Editing a minibinder against a Balneolaceae tetratricopeptide repeat protein

The target is a tetratricopeptide repeat protein from Balneolaceae, or possibly one domain of it. Its sequence is: MFNQDYIMKQIRQLTQVLNRILVQVMKLKKSGSPTEIVNFTNEKLKETLDTDIDELSSIIDSKGPAYLKKEKNFNNENLNILADIFYELAESCFEQSTTHQQSLKLYSQSLQIYEFIEADEKIYSIDRNVKITKIKDVLE

The site lies near its C-terminus, on a loop and the helices to either side. The binder is a helical protein of 79 residues that starts as: QKKKKERKRRKLFKLLLKLIKRFAEYAAKAGNIEVLKNLKKQFDKYLETVEDDMHPEDFEQVKKYLDEVFEEAIRELEQ

Predicted complex (target, then binder):
């Protein structure tokens, strides 16, 4: 007895939602303020996934990215998109004093996810390692 | 402005050296020559995408470093 079709549909729907958020974040980075971009992201996470940035960050800090795979229907592709979203938010927040600490937290969360994926897959991704390297420069 | 471009060039150069160092660390643990050869091709293509963002001398230094890291990794696996 398999529910694999249902689970695969949920994973695919999550991919679509996360990609939509990432695309909009990239558009908003060109003209929006850091607060607008963060608020947009939280609004969409609540609407589509019944969660927000703080909840996801808390899960990553307390239980690690593996919990999202095991309990929340993330695969490594969806984890990578989430890390990309956090990375882009961190970049938007970095230069302003009022959002700088949020930026450092978001970079740290993104890094934890990217390093988890690399360890789990044992594959060197150039795109992921560019971001890992940039984050480590910022946090050191 | 010229200062902003030069700062971006230096950041990219330092990034690429660190990226290649991380590749060297991965390659030291890799057990598959074909995986490394394929990754080297991808790396060469990536470097082509950023070549115009660097001084030619810095780009040549980066390419030389990547080639040396790759050749060392292959040599270690062929033993």
């Amino acid at each position: 007895m398999f529910n694999q079709d249902y689970i695969m549909k949920q994973i695919r729907q999550l991919t679509q939602v996360l990609n939509r958020i990432l695309v909009q974040v990239m558009k908003l980075k060109k003209s929006g303020s850091p607060t607008e971009i963060v608020n947009f992201t939280n609004e969409k996470l609540k609407e589509t996934l019944d969660t927000d940035i703080d909840e996801l960050s808390s899960i990553i800090d307390s239980k690690g990215p593996a919990y999202l795979k095991k309990e929340k229907n993330f695969n490594n592709e969806n984890l990578n998109i989430l890390a990309d979203i956090f990375y882009e938010l961190a970049e938007s927040c970095f230069e302003q004093s009022t959002t700088h600490q949020q930026s450092l937290k978001l970079y740290s969360q993104s890094l934890q996810i990217y390093e988890f994926i690399e360890a789990d897959e044992k594959i060197y991704s150039i795109d992921r390692n560019v971001k890992i390297t940039k984050i480590k420069d910022v946090l050191e | 402005q010229k200062k902003k471009k030069e700062r971006k060039r230096r950041k990219l150069f330092k990034l690429l050296l660190k990226l290649i160092k991380r590749f060297a660390e991965y390659a030291a643990k890799a057990g598959n020559i074909e995986v490394l050869k394929n990754l080297k091709k991808q790396f060469d293509k990536y470097l082509e995408t950023v070549e115009d963002d660097m001084h030619p001398e810095d780009f040549e230094q980066v390419k030389k470093y990547l080639d040396e890291v790759f050749e060392e990794a292959i040599r270690e696996l062929e033993q």

All edits are in the binder, and every residue numbered above 100 belongs to the target. Structures and outcomes alike are computed, not measured, with each change in binding reflecting how a model rates the variant's predicted interface. Each step is compared with the running best, initially the starting design.

What do p.Leu15His and p.Phe43Tyr do? Binder Leu15 rests against target Thr133 and Lys134, and Phe43 against Tyr124 and Ile126.

Prediction: The variant scores far below the running best. His15 adds Val130 and Tyr43 hydrogen-bonds to Tyr124, but Phe23 and the Leu19 backbone bond lose hold of that tyrosine. A polar histidine may suit this surface poorly, though its effect is not isolated.

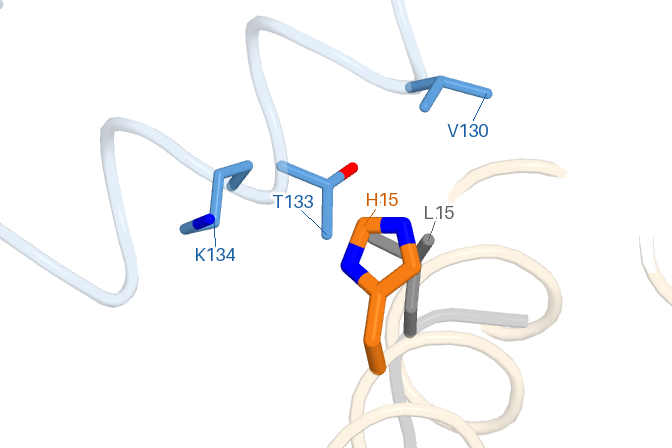
p.Leu15His beside Val130, Thr133 and Lys134, with the old side chain gray, the new one orange and target residues blue. Each close-up shows one of several predicted models, with close polar atoms joined by dashes; a bond that most other predictions lack is treated as absent in the text.

What if p.Phe43Tyr comes with p.Tyr46Asn? Both original rings touch Ile126, with Phe43 also meeting Tyr124 and Tyr46 meeting Val130.

Prediction: The design is predicted to bind much worse and cannot be placed reliably. Asparagine is probably too small and polar to cover Ile126 and Val130.

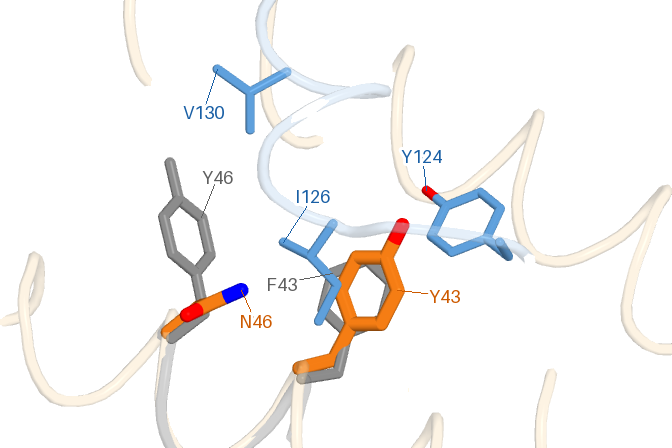
p.Phe43Tyr and p.Tyr46Asn laid onto the earlier pose, near Tyr124, Ile126 and Val130.

How do p.Leu15Ile, p.Phe23Leu and p.Lys45Glu fare? Leu15 lies on Thr133 and Lys134, Phe23 lies on Tyr124, and Lys45 has no steady target partner.

Prediction: The modelled interaction gets much weaker. The binder shifts, Ile15 adds Val130, Leu23 only grazes Ile126, and Arg22 loses its salt bridge to Glu118. The Phe23 ring may help seat the binder on the loop.

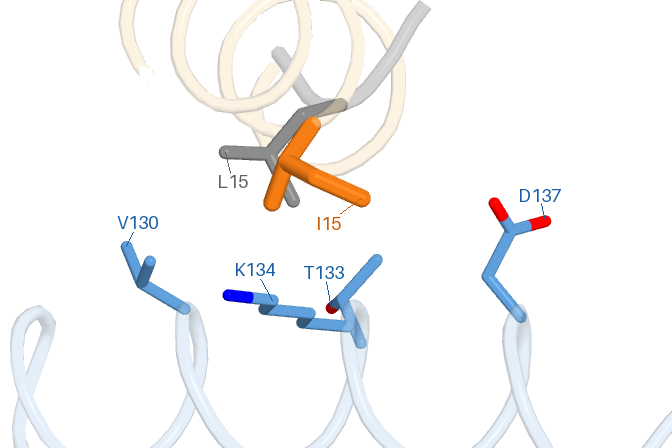
p.Leu15Ile with Val130, Thr133, Lys134 and Asp137.

What follows from p.Leu39Ala with p.Phe43Tyr? Both old side chains reach from the second helix to Tyr124 and Ile126.

Prediction: The pair is predicted to be harmless, scoring about level, and is not kept. Ala39 touches only Tyr124, to which Tyr43 and Gln42 gain hydrogen bonds, while the Arg22 salt bridge disappears. Gains may offset losses, and Tyr43 appears tolerable in this setting.

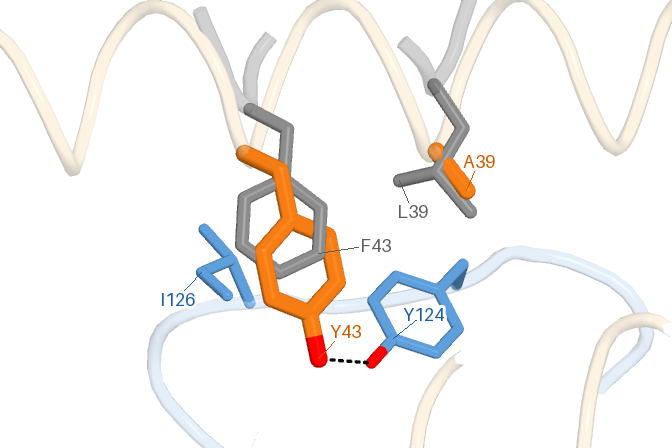
p.Phe43Tyr and p.Leu39Ala beside Tyr124 and Ile126.

What about p.Leu19Val and p.Phe59Trp? Leu19 contacts Asn129 and Val130 and has a backbone hydrogen bond to Tyr124. Phe59, in the third helix, makes no lasting target contact.

Prediction: This step underperforms greatly in silico. Val19 meets Val130 and Thr133, while Tyr26 loses its bond to Lys122 and Phe43 leaves Tyr124. The hold on the loop seems to loosen, and either edit could be responsible.

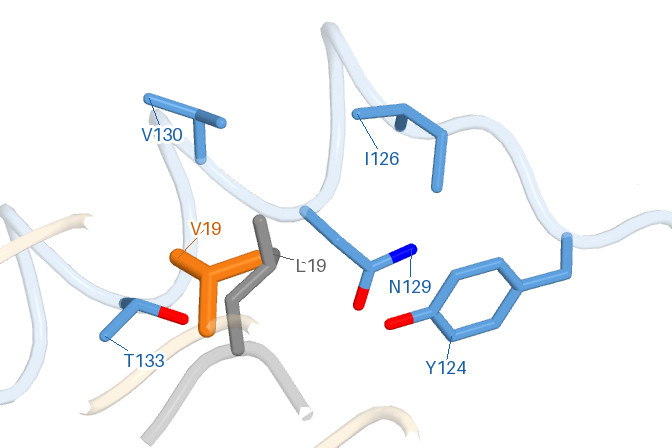
p.Leu19Val among Tyr124, Ile126, Asn129, Val130 and Thr133.

What happens with p.Lys18Trp and p.Tyr46Ile? Lys18 touches Thr133 and forms a salt bridge with Asp137, while Tyr46 covers Ile126 and Val130.

Prediction: The pair is predicted to be very harmful, and no dependable pose emerges. Tryptophan cannot supply lysine's charge and isoleucine lacks a broad ring, so both may contribute.

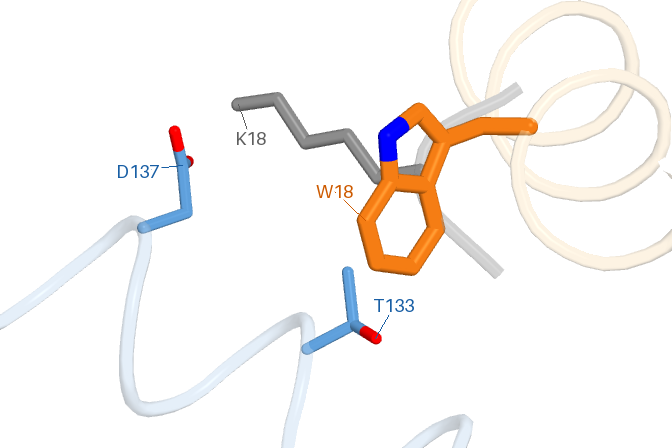
p.Lys18Trp beside Thr133 and Asp137.

How does p.Leu15Phe combine with p.Phe43Ile? Leu15 sits against Thr133 and Lys134, and Phe43 spans Tyr124 and Ile126.

Prediction: The variant scores below the running best. Phe15 adds Val130, but Ile43 reaches only Tyr124, which Phe23 no longer touches. A ring at 43 may bridge the two target residues better than a branched chain.

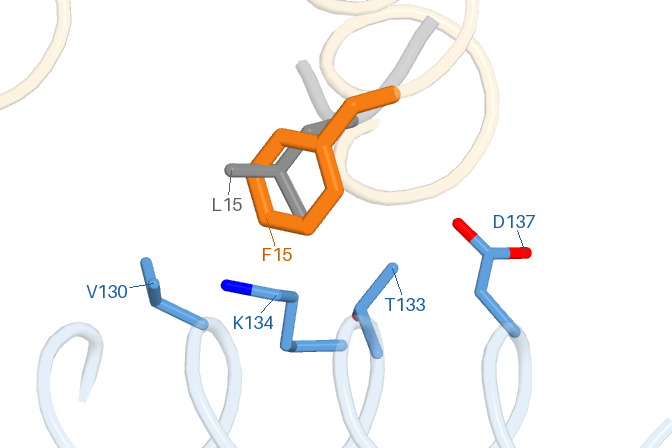
p.Leu15Phe with Val130, Thr133, Lys134 and Asp137.

What comes of p.Lys18Leu, p.Arg22Gln and p.Leu39Tyr? Lys18 pairs with Asp137. Arg22 pairs with Glu118 and hydrogen-bonds to Asn129, though it lies near the like-charged Lys136. Leu39 touches Tyr124 and Ile126.

Prediction: The design is predicted to bind far worse. In a shifted pose, Leu18 and Gln22 lack steady contacts, Tyr39 keeps only Tyr124, and Lys11 takes over Asp137. The original salt bridges probably help align the first helix.

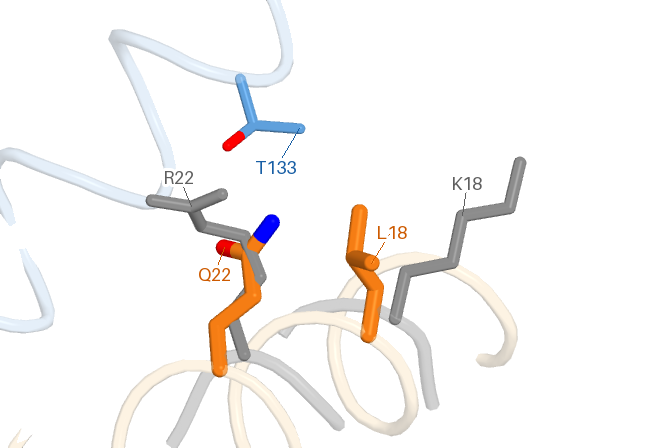
p.Arg22Gln and p.Lys18Leu near Thr133, with the old binder laid onto the new pose.

Where do p.Lys18Asn, p.Leu19Ser and p.Gln42Ile lead? Lys18 engages Thr133 and Asp137, Leu19 meets Tyr124, Asn129 and Val130, and Gln42 just brushes Ile126.

Prediction: They score far below the running best, leaving the binder's placement uncertain. Removing a charge and its hydrophobic neighbor together plausibly costs the first helix too much.

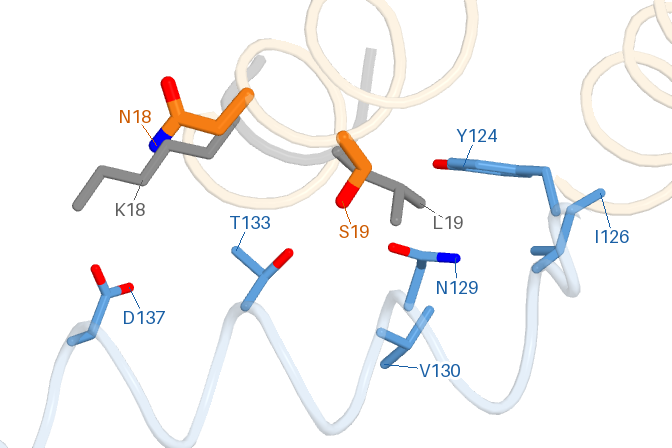
p.Leu19Ser and p.Lys18Asn laid onto the earlier pose, near Tyr124, Asn129, Val130, Thr133 and Asp137.

What is the effect of p.Lys18Gly and p.Phe43Val? Lys18 contacts Thr133 and Asp137, and Phe43 contacts Tyr124 and Ile126.

Prediction: The modelled interaction gets far weaker. Gly18 scarcely reaches Thr133, and Val43 retains only Ile126. New salt bridges from Lys14 to Asp137 and Glu140 apparently do not compensate, and glycine may also destabilize the helix.

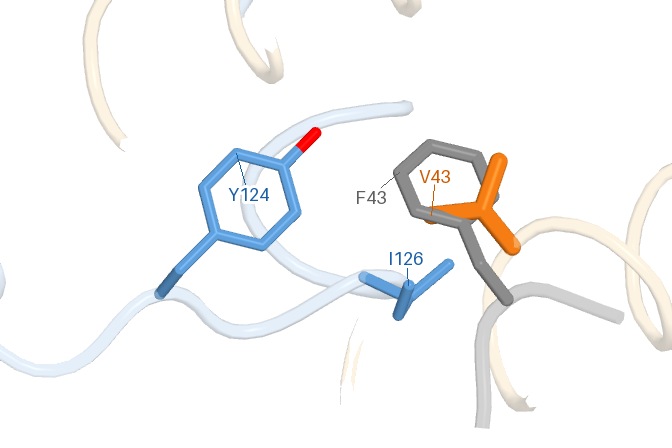
p.Phe43Val beside Tyr124 and Ile126.

How does the design respond to p.Leu19Phe, p.Phe23Met and p.Tyr26Glu? All three old residues engage Tyr124. Leu19 also meets Asn129 and Val130, while Tyr26 touches Ile123 and hydrogen-bonds to the Lys122 backbone.

Prediction: It underperforms by a wide margin in silico, with no trustworthy pose. Stripping two rings from the loop is a likely cost, and Phe19 may be too bulky.

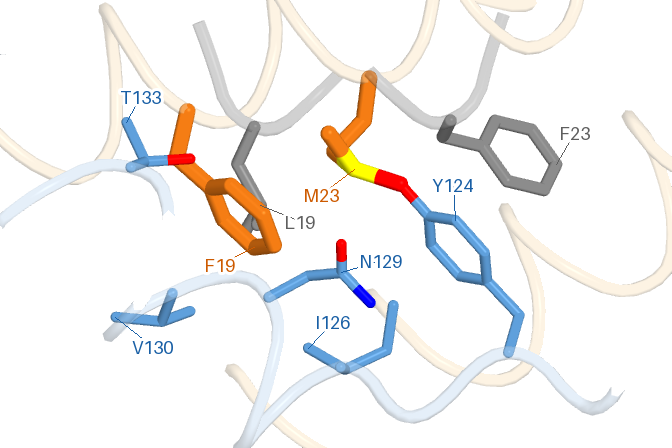
p.Leu19Phe and p.Phe23Met among Tyr124, Ile126, Asn129, Val130 and Thr133.

What do p.Tyr26Ile and p.Tyr46Gly bring? Tyr26 lies along Lys122, Ile123 and Tyr124, and Tyr46 over Ile126 and Val130.

Prediction: The edits are predicted to be very harmful, and the binder's position is unresolved. These smaller residues probably leave both surfaces poorly covered.

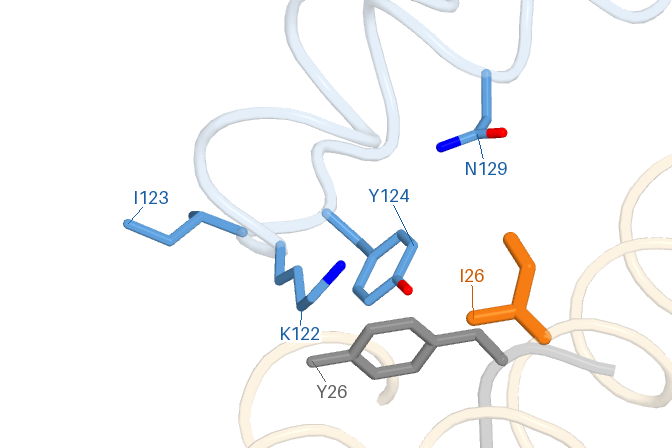
p.Tyr26Ile with Lys122, Ile123, Tyr124 and Asn129.

What if p.Leu19Val comes with p.Arg10Lys and p.Ala73Ile? Only Leu19 steadily contacts the target, at Tyr124, Asn129 and Val130.

Prediction: The variant is predicted to bind worse. Val19 rests on Val130 and Thr133, while Leu39 loses Ile126 and Phe43 loses Tyr124. The larger residue at 73 might disturb the binder's helix packing, but the edits cannot be separated.

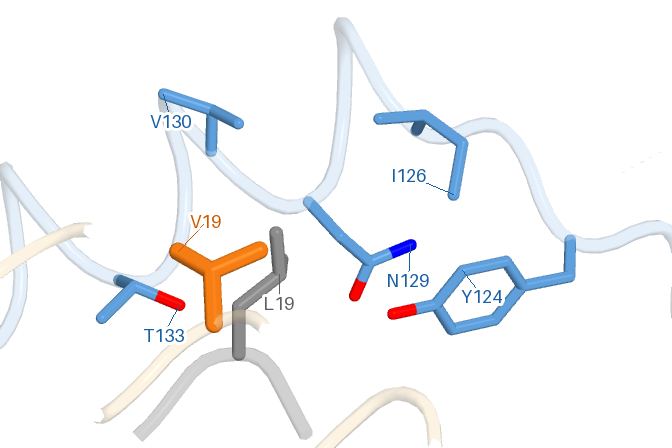
p.Leu19Val near Tyr124, Ile126, Asn129, Val130 and Thr133.

How do p.Lys8Arg, p.Tyr26Trp and p.Tyr46Trp fare? Lys8 has no regular target partner, Tyr26 lines the loop from Lys122 to Tyr124, and Tyr46 covers Ile126 and Val130.

Prediction: The modelled interaction gets stronger, and all three edits enter the running best. Trp26 lies against the same loop residues without tyrosine's hydrogen bond, Trp46 keeps Ile126 and Val130, and Arg22 gains Ile132. Broader rings probably cover these surfaces more fully, though no single edit can be credited.

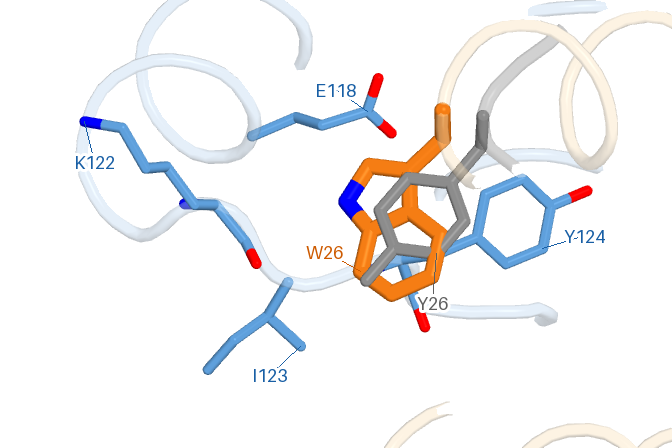
p.Tyr26Trp with Glu118, Lys122, Ile123 and Tyr124.

What follows from p.Lys18Asp, p.Trp26Tyr and p.Gln42Asn? Lys18 pairs with Asp137, Trp26 covers Lys122 through Tyr124, and Gln42 skims Ile126.

Prediction: This step scores far below the running best. Asp18 hardly meets Thr133, Tyr26 misses Lys122, and Asn42 still skims Ile126. Replacing the partner of Asp137 with another acid likely hurts, perhaps along with the smaller ring.

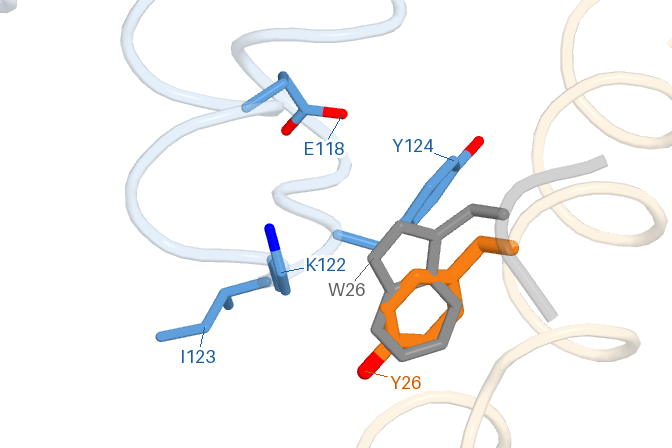
p.Trp26Tyr with Glu118, Lys122, Ile123 and Tyr124.

What happens when p.Leu19Val accompanies p.Leu77Ile? Leu19 touches Asn129 and Val130 and has its backbone bond to Tyr124, while Leu77 has no steady target contact.

Prediction: The design is predicted to bind better, and both edits join the running best. Val19 keeps those contacts and adds Thr133, and Trp46 gains a hydrogen bond to Asp127. Since two earlier Val19 variants scored lower, its effect may depend on the tryptophans or on the accompanying edits.

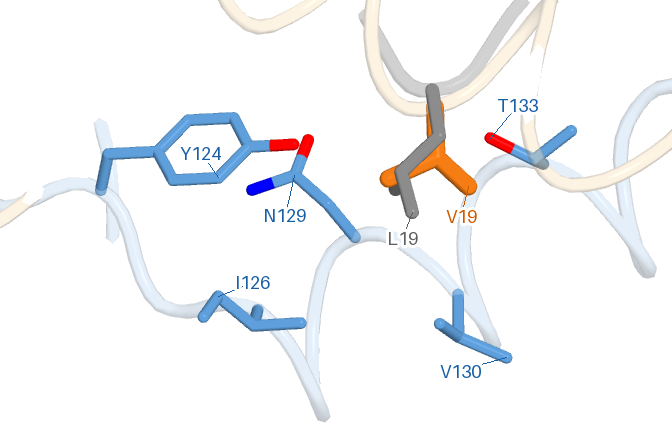
p.Leu19Val beside Tyr124, Ile126, Asn129, Val130 and Thr133.

What about p.Lys11Arg with p.Phe43Val? Lys11 makes no consistent target contact, while Phe43 rests on Tyr124 and Ile126.

Prediction: The pair underperforms sharply in silico and yields no reliable pose. As before, valine is probably too short to span both target residues.

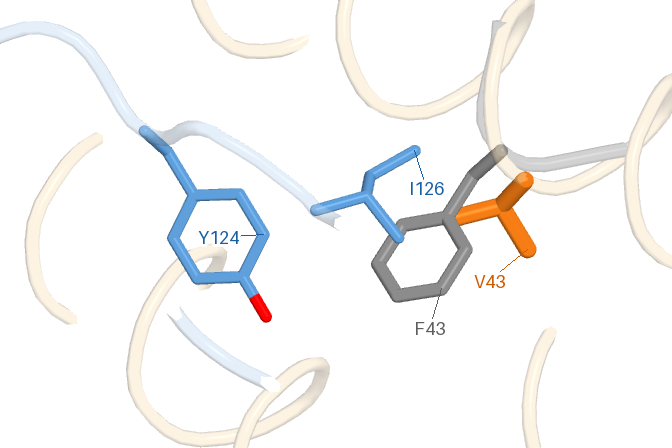
p.Phe43Val laid onto the earlier pose, beside Tyr124 and Ile126.

Where do p.Leu15Ile, p.Phe23Leu and p.Phe70Lys lead? Leu15 meets Thr133 and Lys134, Phe23 meets Tyr124, and Phe70 has no steady target partner.

Prediction: The modelled interaction gets weaker. Ile15 and Leu23 keep those partners, but Phe43 loses Tyr124. The contacts explain little more, though losing either phenylalanine could alter the binder's own packing.

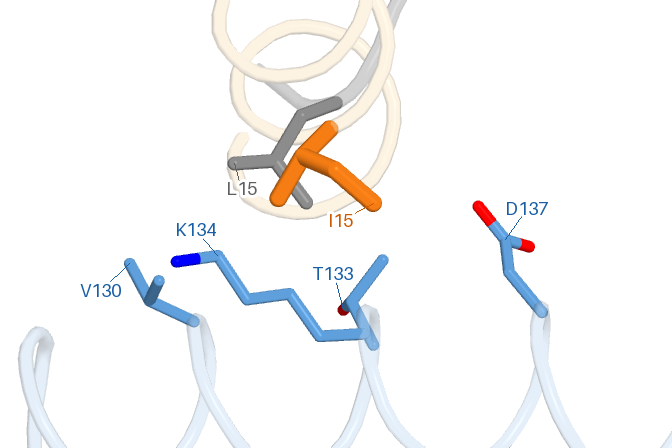
p.Leu15Ile near Val130, Thr133, Lys134 and Asp137.

What do p.Lys11Arg and p.Leu39Gly do? Lys11 has no lasting target contact, and Leu39 now leans on Tyr124 alone.

Prediction: The pair is predicted to be harmful. Gly39 only grazes Tyr124, and although Gln42 gains hydrogen bonds to the target backbone, Val19 loses Tyr124 and Asn129 and Trp26 loses Ile123. Alanine is tolerated here in an earlier step, so glycine's flexibility may matter more than the lost bulk.

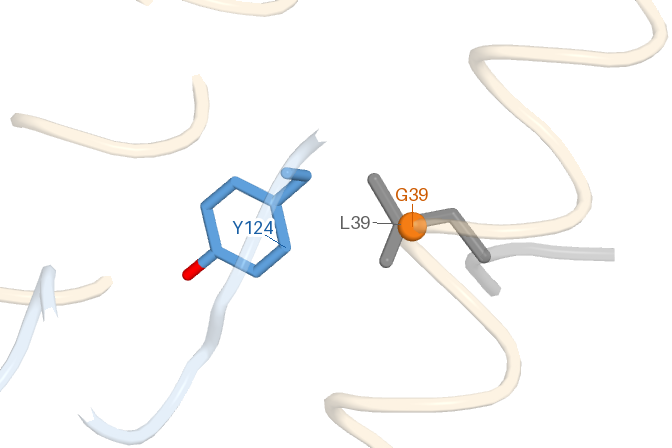
p.Leu39Gly beside Tyr124.

The overall best carries p.Lys8Arg, p.Leu19Val, p.Tyr26Trp, p.Tyr46Trp and p.Leu77Ile. It has a confidently modelled interface and is predicted to bind far better than the start. Its sequence is: QKKKKERRRRKLFKLLLKVIKRFAEWAAKAGNIEVLKNLKKQFDKWLETVEDDMHPEDFEQVKKYLDEVFEEAIREIEQ

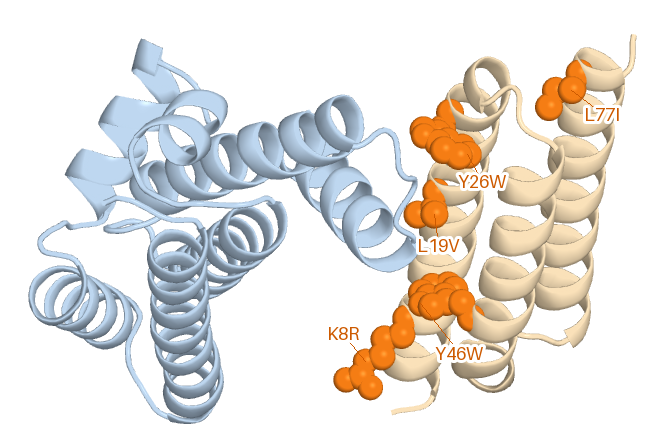
The final complex, with the target pale blue, the binder pale orange and side chains that differ from the start as orange spheres.

What does this target want from a binder? The predictions favor aromatic cover over its Lys122 to Tyr124 loop and the neighboring Ile126 and Val130, supplied by tryptophans at binder positions 26 and 46 and phenylalanines at 23 and 43. They favor modest hydrophobic side chains around these rings: Leu15 against Thr133 and Lys134, Leu39 against Tyr124, and leucine or valine at 19 against Val130, with valine favored only alongside the tryptophans and Ile77. They also favor positive charges at 18 and 22, facing Asp137 and Glu118.

The predictions weigh against replacing the rings with nonaromatic residues, removing or reversing those charges, and putting glycine in the contacting helices. Because every step combines edits, these preferences are inferred from patterns across variants.